Side-chain changes in a minibinder against a Caldilineaceae diphosphokinase

Target, 2-amino-4-hydroxy-6-hydroxymethyldihydropteridine diphosphokinase from Caldilineaceae: MATALILAGSNVDRERNLPAALDALRRLPGLRVQAVSAIHDTPAIGPDGRPSGQPNFHNVALRVETELGYQQLRQRLREVEARLGRVRTEDKFAPRPIDLDIVWYAPDDGGPPVVDPDLARYAHVVLPLAEIAPDWQDPTTGHSLQELAARFRPTARPAG

Starting binder, 88 residues: EVFYAASADDRRERRIYVLLNLYLKSILLDEPLSEDEVRAVLKELGGSDSSSSSSSSYSEDFYSDGKKYRYVLEKDSSGNFRLRREEV

The two are predicted to dock like this:
Amino acid sequence: MATALILAGSNVDRERNLPAALDALRRLPGLRVQAVSAIHDTPAIGPDGRPSGQPNFHNVALRVETELGYQQLRQRLREVEARLGRVRTEDKFAPRPIDLDIVWYAPDDGGPPVVDPDLARYAHVVLPLAEIAPDWQDPTTGHSLQELAARFRPTARPAG
Amino acid sequence: EVFYAASADDRRERRIYVLLNLYLKSILLDEPLSEDEVRAVLKELGGSDSSSSSSSSYSEDFYSDGKKYRYVLEKDSSGNFRLRREEV
Repeated sequence: MATALILAGSNVDRERNLPAALDALRRLPGLRVQAVSAIHDTPAIGPDGRPSGQPNFHNVALRVETELGYQQLRQRLREVEARLGRVRTEDKFAPRPIDLDIVWYAPDDGGPPVVDPDLARYAHVVLPLAEIAPDWQDPTTGHSLQELAARFRPTARPAG
Repeated sequence: EVFYAASADDRRERRIYVLLNLYLKSILLDEPLSEDEVRAVLKELGGSDSSSSSSSSYSEDFYSDGKKYRYVLEKDSSGNFRLRREEV
């Protein structure tokens, strides 16, 4: 079976939409959830790269095993988004009921993984992923997810 | 500093955040709560160890986004604690 890291995010009715999307994912045939991160609360970013004033996102990462190919899995995720979202706007910075993104897809046939080349740029991607796949090495940077996560957090901790 | 003082809304939102996190873990992994997780849920539901020892069901209602959610900590038939959530 292939392994994938999926990032789920919501900034509209997050306490309803995020559990509903994750429950829909759990019920997909040929997909098994193996790990789930804590919820991460992050600011919404506007078109100028600054906080947009929209509600914060709740983001959670999932590690899954799947019998689906990359494009099949992506299509299933888009179907879940559409079912929950009913999007009627082209504004990509408008509030989103749910976003489901494949950040990492590792095929079981020994082929190269499909990894988001920009994954290391965003704390809201790296931090939850590092919780569920800390030792996985990002092919773009050569660093593990836990090494990348350390760049967003203070490394000092109290003993004890 | 980021906050000068915690408000009642900030404390309620933190309680909801903790409960939602444990709820998502519970439904996705289909696992009973650990002892530490049970303790965390009881803290957020305002539970106390002075309650009846024969029943192990604790609940509280929370308002969020104009909706009312009930979180229920209850013992299953195997004696394990699980966290349930319903819109009321």

The site on the target comprised helical residues between Glu15 and Arg26, strand residues Val33 to Val36, Val60 and Leu62, and loop residues Asp13 and Ser37 to Ile39. All structures and binding outcomes were computed predictions, not laboratory measurements. Each trial changed the best design so far, called the template, and was compared with it. The first template was the starting binder, which could not be placed on the target with confidence.

Trial 1. L28Y put a larger, aromatic side chain in the binder's first helix, where Leu28 had no assignable contacts. The predicted effect on binding was unfavorable, and the change was dropped. The variant's placement was also uncertain, so contacts offered no explanation.

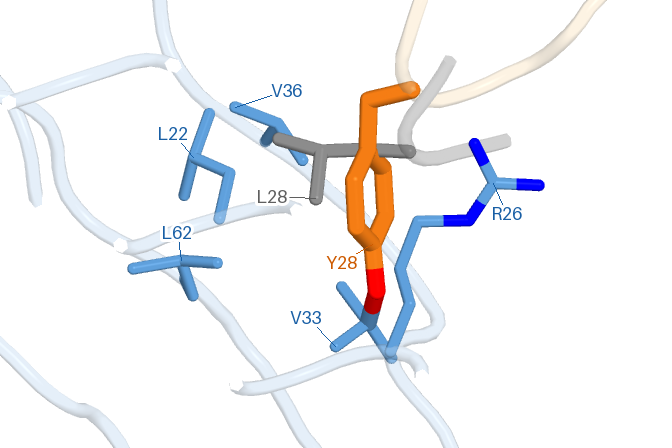
L28Y beside target Leu22, Arg26, Val33, Val36 and Leu62, with the old side chain gray, the new one orange and target residues blue. The close-ups each come from a single predicted structure, whose polar contacts are dashed; the text counts only contacts that most of the models share.

Trial 2. Y17N exchanged a ring for a small amide in the same helix, where the partners of Tyr17 were unknown. The variant was predicted to bind about as strongly as the template, which stayed in place. No dependable pose emerged to show what Asn17 touched.

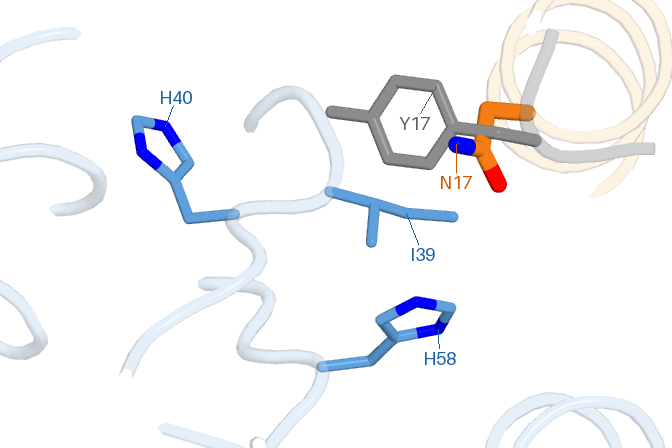
Y17N with target Ile39, His40 and His58.

Trial 3. Y69D introduced a negative charge in the binder's third strand, replacing a tyrosine with no established contacts. The model returned essentially unaltered binding, and the change was not kept. Asp69 formed a salt bridge with target Arg16, but that pairing apparently brought no net benefit.

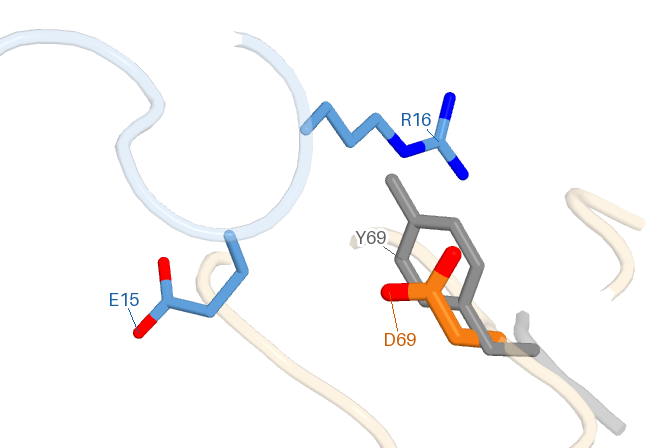
Y69D with target Glu15 and Arg16.

Trial 4. E13K reversed the charge of binder Glu13, a first-helix residue whose contacts were unresolved. Predicted binding resembled that of the template, which was retained. Lys13 found no lasting partner on the target, which may explain the indifference.

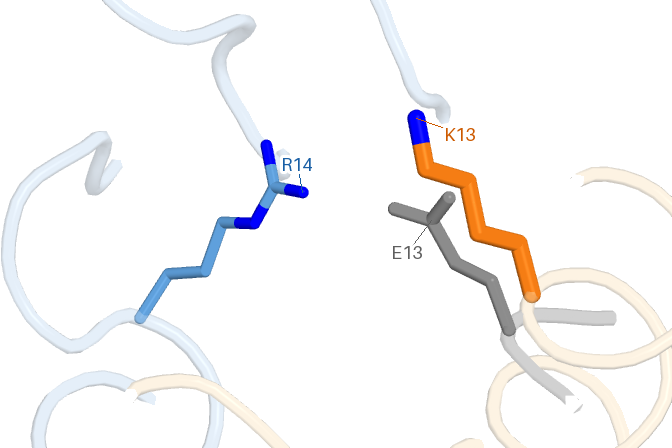
E13K with target Arg14.

Trial 5. I27E, L28V and L29E placed two acids and a smaller hydrophobic residue where the binder's first helix ran into a loop; the old residues had no reliable contacts. The predicted interface was likely worse than the template's, and all three were discarded. Placement stayed uncertain. Lost hydrophobic surface may have mattered, but no single change could be blamed.

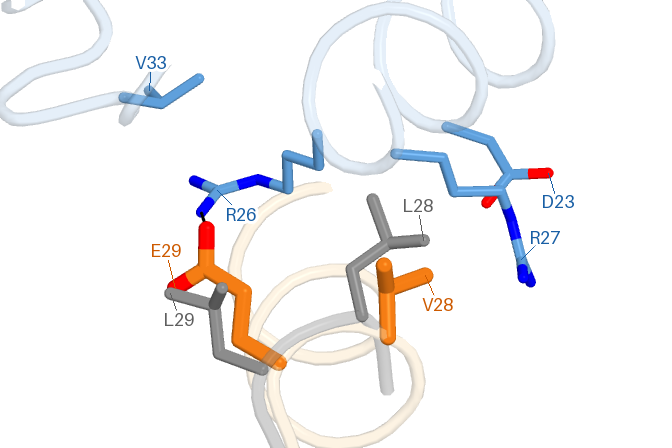
L28V and L29E with target Asp23, Arg26, Arg27 and Val33, the old binder laid onto the new pose.

Trial 6. D30E lengthened an acidic side chain in that loop by one methylene; Asp30 had no known partner. With this change, the binder was expected to grip the target more tightly, and it became the template. The pose was now well defined, with Glu30 resting against target Arg26 and forming a salt bridge to it. The extra reach probably helped the charges meet.

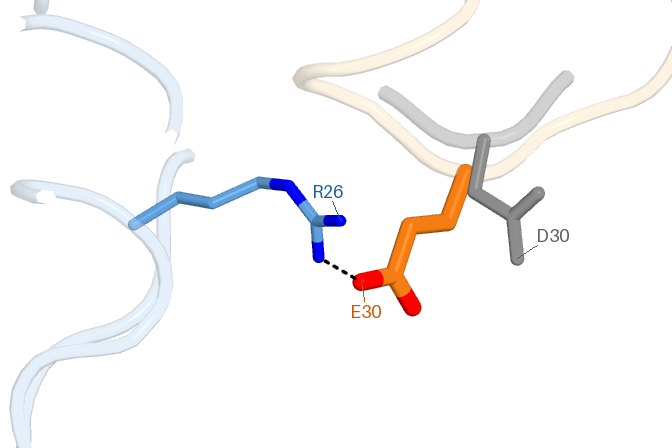
D30E with target Arg26.

Trial 7. L24F enlarged binder Leu24, a first-helix residue nestled against target Pro19, Leu22 and Ile39. The predicted effect on binding was strongly unfavorable, so leucine stayed. The variant could no longer be placed reliably, suggesting that this hydrophobic patch accommodated leucine but not a broad, rigid ring.

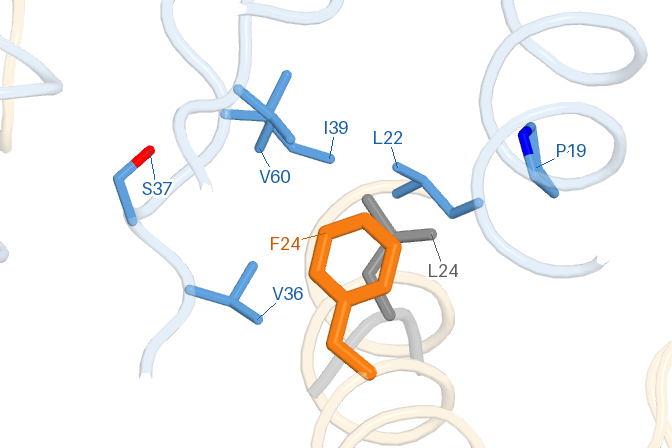
L24F with target Pro19, Leu22, Val36, Ser37, Ile39 and Val60.

Trial 8. K67R changed the basic group of binder Lys67, which sat in the third strand near the similarly charged target Arg16. The variant was predicted to bind more strongly and became the template, carrying D30E with it. Arg67 formed a salt bridge with target Asp13 and lay against Arg16. The like charges remained close, but the new pairing and the ability of flat guanidinium groups to stack plausibly outweighed the repulsion.

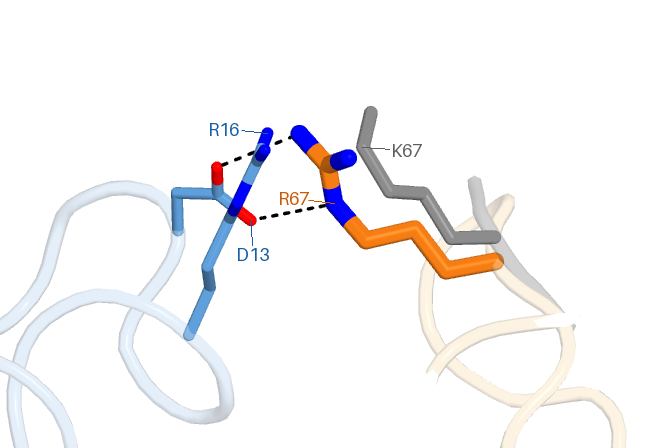
K67R with target Asp13 and Arg16.

Trial 9. L29D, D65H and R85K came together. In the binder's loops, Leu29 had covered target Val33, Ala35 and Val36, and Asp65 had sat near the like charge of target Asp13; in its fourth strand, Arg85 had hydrogen-bonded to the backbone of target Glu15. The model indicated severely impaired binding, and the set was rejected. No trustworthy pose remained. A charge facing the hydrophobic target strand was a plausible cause, though the changes were not separated.

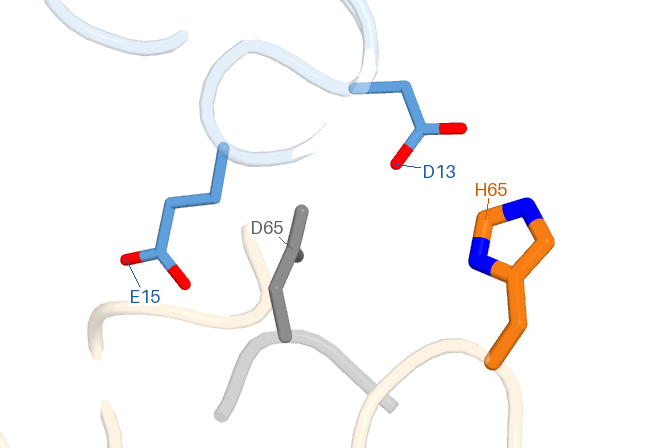
D65H with target Asp13 and Glu15, the variant laid onto the template's pose.

Trial 10. N21S shortened binder Asn21, a first-helix residue that touched target Ala38 and Ile39 and hydrogen-bonded to the Ile39 backbone. Predicted binding trailed that of the template, which kept asparagine. Ser21 preserved the hydrogen bond and the Ala38 contact but no longer packed against Ile39. Binder Tyr17 also left Ile39, bonding to target Asp41 and touching it and His58. Thinner coverage of Ile39 probably accounted for the loss.

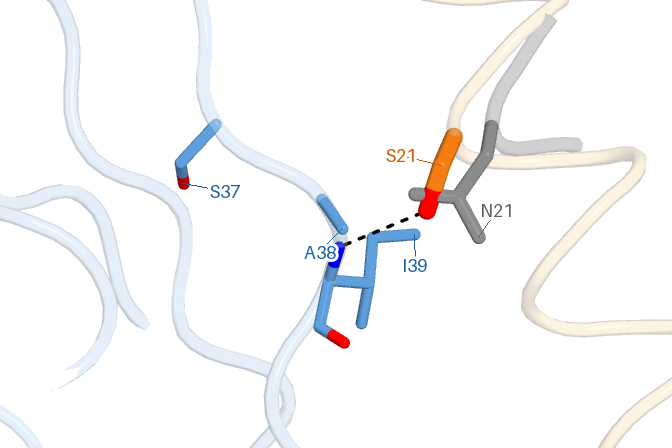
N21S with target Ser37, Ala38 and Ile39.

Trial 11. N21I replaced the same asparagine, and its bond to target Ile39, with a branched hydrocarbon. The predicted interface was likely far worse than the template's, and the change was dropped. The pose became uncertain. Isoleucine's side chain cannot hydrogen-bond and may have left the target backbone without a partner.

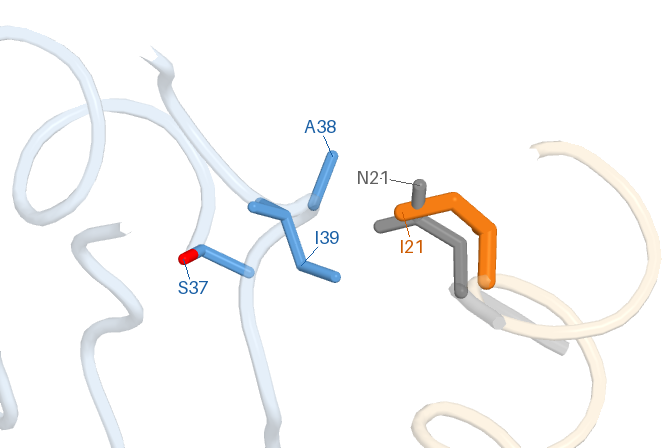
N21I with target Ser37, Ala38 and Ile39, the variant laid onto the template's pose.

Trial 12. N21V put a smaller branched hydrocarbon where Asn21 met target Ala38 and Ile39. This binder was expected to hold the target much more loosely and was set aside. Again no reliable placement emerged. Since valine is close to asparagine in size, lost polarity or branching near the backbone seemed a likelier cause than bulk.

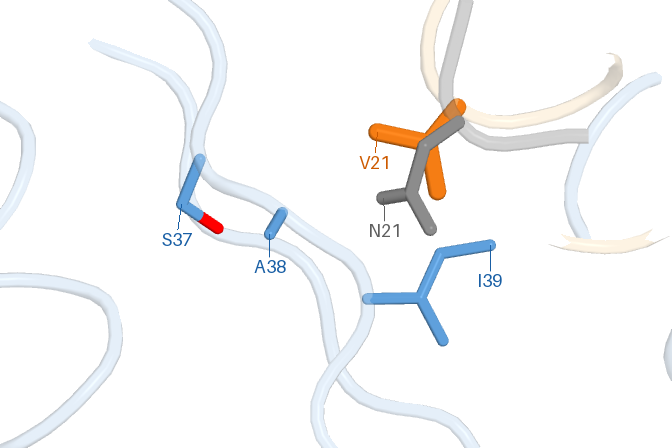
N21V with target Ser37, Ala38 and Ile39, the variant laid onto the template's pose.

Trial 13. F3L, L29I and D65T altered three binder loop residues. Phe3 had no persistent contact, Leu29 lay on target Val33, Ala35 and Val36, and Asp65 was near target Asp13. The predicted effect on binding was unfavorable, and none was kept. Leu3 still lacked a partner, Thr65 grazed target Asp13 and Glu15, and Ile29 traded target Val36 for Gln34. Binder Leu28 gained target Val33, while Glu30 lost its salt bridge to target Arg26. The rearrangement around position 29 may have been costly, but its share was not isolated.

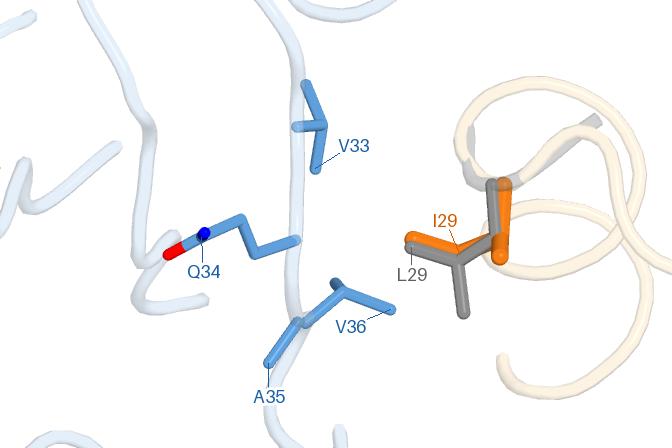
L29I with target Val33, Gln34, Ala35 and Val36.

Trial 14. Y23K, I27A and E30D changed the binder's first helix and following loop. Tyr23 had brushed target Pro19, Ile27 had made a backbone hydrogen bond to target Arg26, and Glu30 had formed a salt bridge with that arginine. The variant was predicted to bind far less strongly, so the template stood. Its contacts could not be resolved. Shortening two side chains near Arg26 may have loosened the interface, although Lys23 could also have contributed.

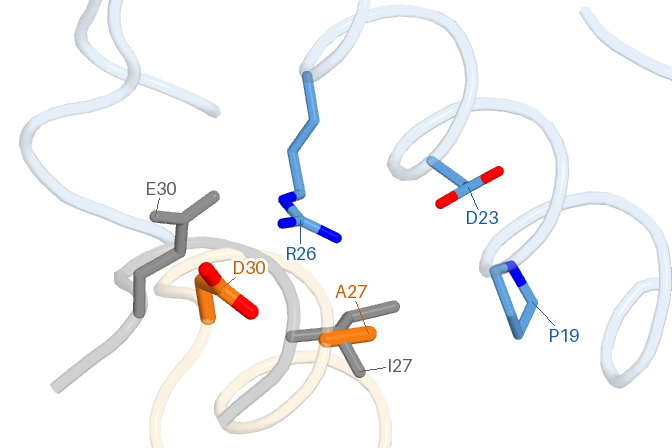
I27A and E30D with target Pro19, Asp23 and Arg26.

Trial 15. N21W put a bulky indole where binder Asn21 touched target Ala38 and bonded to Ile39. The model showed greatly impaired binding, and the change was discarded. The pose shifted: Trp21 touched Ala38 but bonded to the backbone of target Ser37 instead. Binder Tyr17 lost its bond to Ile39, and binder Lys25 and Leu29 lost target Val36 and Ala35, respectively. The ring probably displaced the helix, and new contacts from Tyr17 to target His58 and Leu28 to target Val33 did not compensate.

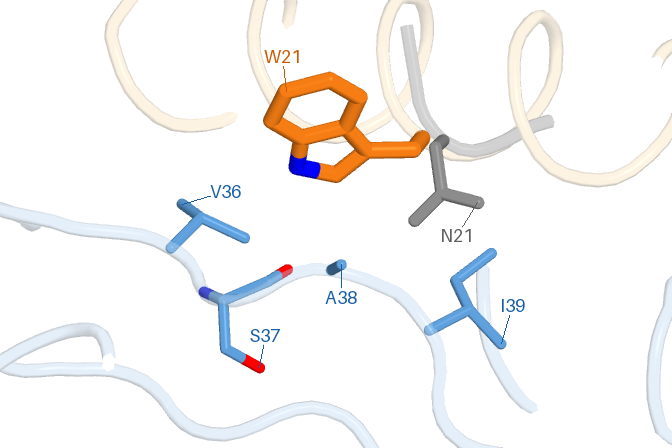
N21W with target Val36, Ser37, Ala38 and Ile39.

Trial 16. L29V shortened the binder loop residue spanning target Val33, Ala35 and Val36. Predicted binding fell far behind that of the template, and leucine was retained. The variant had no dependable pose. Valine is also hydrophobic, so leucine's reach and shape probably mattered along this strand.

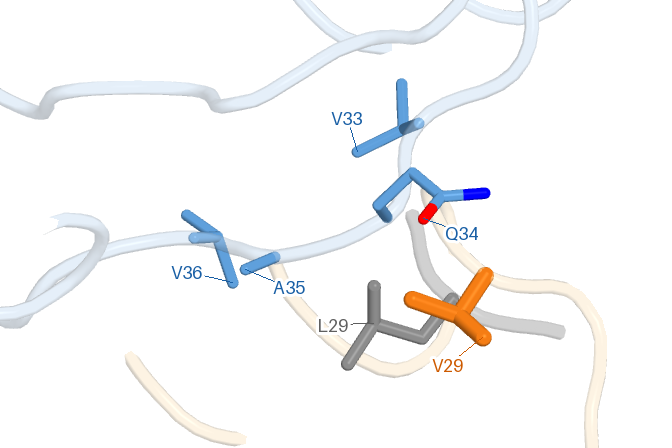
L29V with target Val33, Gln34, Ala35 and Val36.

Trial 17. E13D, I27M and D65N came together. In the binder's first helix, Glu13 had no steady partner and Ile27 had only its backbone bond to target Arg26; loop residue Asp65 lay near target Asp13. The predicted interface was likely far better than the template's, and all three were kept. Met27 preserved the backbone bond and settled against target Pro19, Leu22, Asp23 and Arg26. Asn65 just grazed target Glu15, and the binder's own Asp13 made no lasting contact. Binder Leu28 gained target Val33, while Glu30 lost its salt bridge. Flexible methionine packing and relief of charge repulsion at position 65 were both plausible contributors, but neither was tested alone.

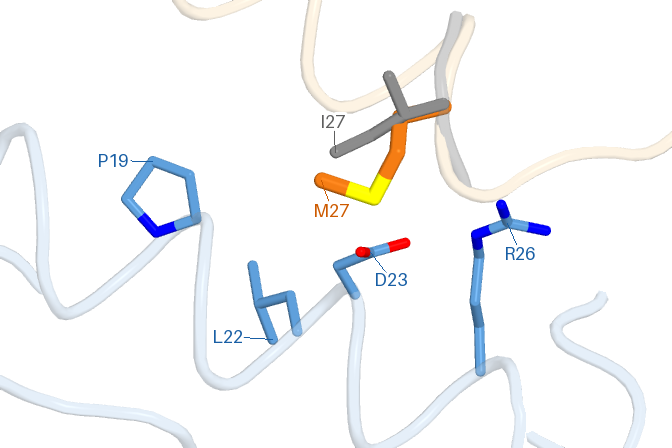
I27M with target Pro19, Leu22, Asp23 and Arg26.

The best design overall carried E13D, I27M, D30E, D65N and K67R. It had a confidently modelled interface and was predicted to bind far better than the starting binder.

Final sequence: EVFYAASADDRRDRRIYVLLNLYLKSMLLEEPLSEDEVRAVLKELGGSDSSSSSSSSYSEDFYSNGRKYRYVLEKDSSGNFRLRREEV

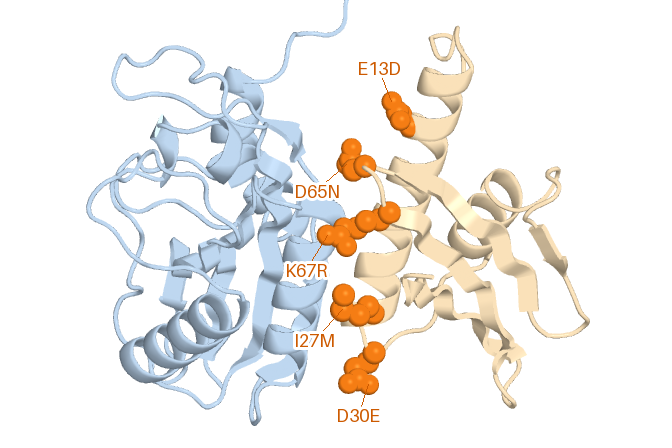
The final complex, with the target pale blue, the binder pale orange and side chains that differ from the start as orange spheres.

Against this target, the predictions favored a hydrophobic face on the binder's first helix and following loop. Binder Leu20, Leu24, Met27, Leu28 and Leu29 together covered target Pro19, Leu22, Ile39 and the Val33 to Val36 strand, with binder Lys25 also leaning on Val36. Beside them, binder Tyr17 and Asn21 hydrogen-bonded to the backbone of target Ile39. Position 21 favored a compact polar side chain, with asparagine ahead of serine.

At the charged edge, the predictions favored arginine at binder position 67, paired with target Asp13. Binder Ser64 and Arg85 bonded to target Glu15, and binder Glu87 paired with target Arg16. Glutamate was preferred to aspartate at position 30, although its salt bridge did not persist, and Met27 and Asn65 were supported only as part of a group. The changes to avoid, by these predictions, were aromatic rings at binder position 24 and, on evidence from an uncertain pose, 28; nonpolar or bulky residues at 21; and a shorter side chain, or probably an acidic one, in place of Leu29.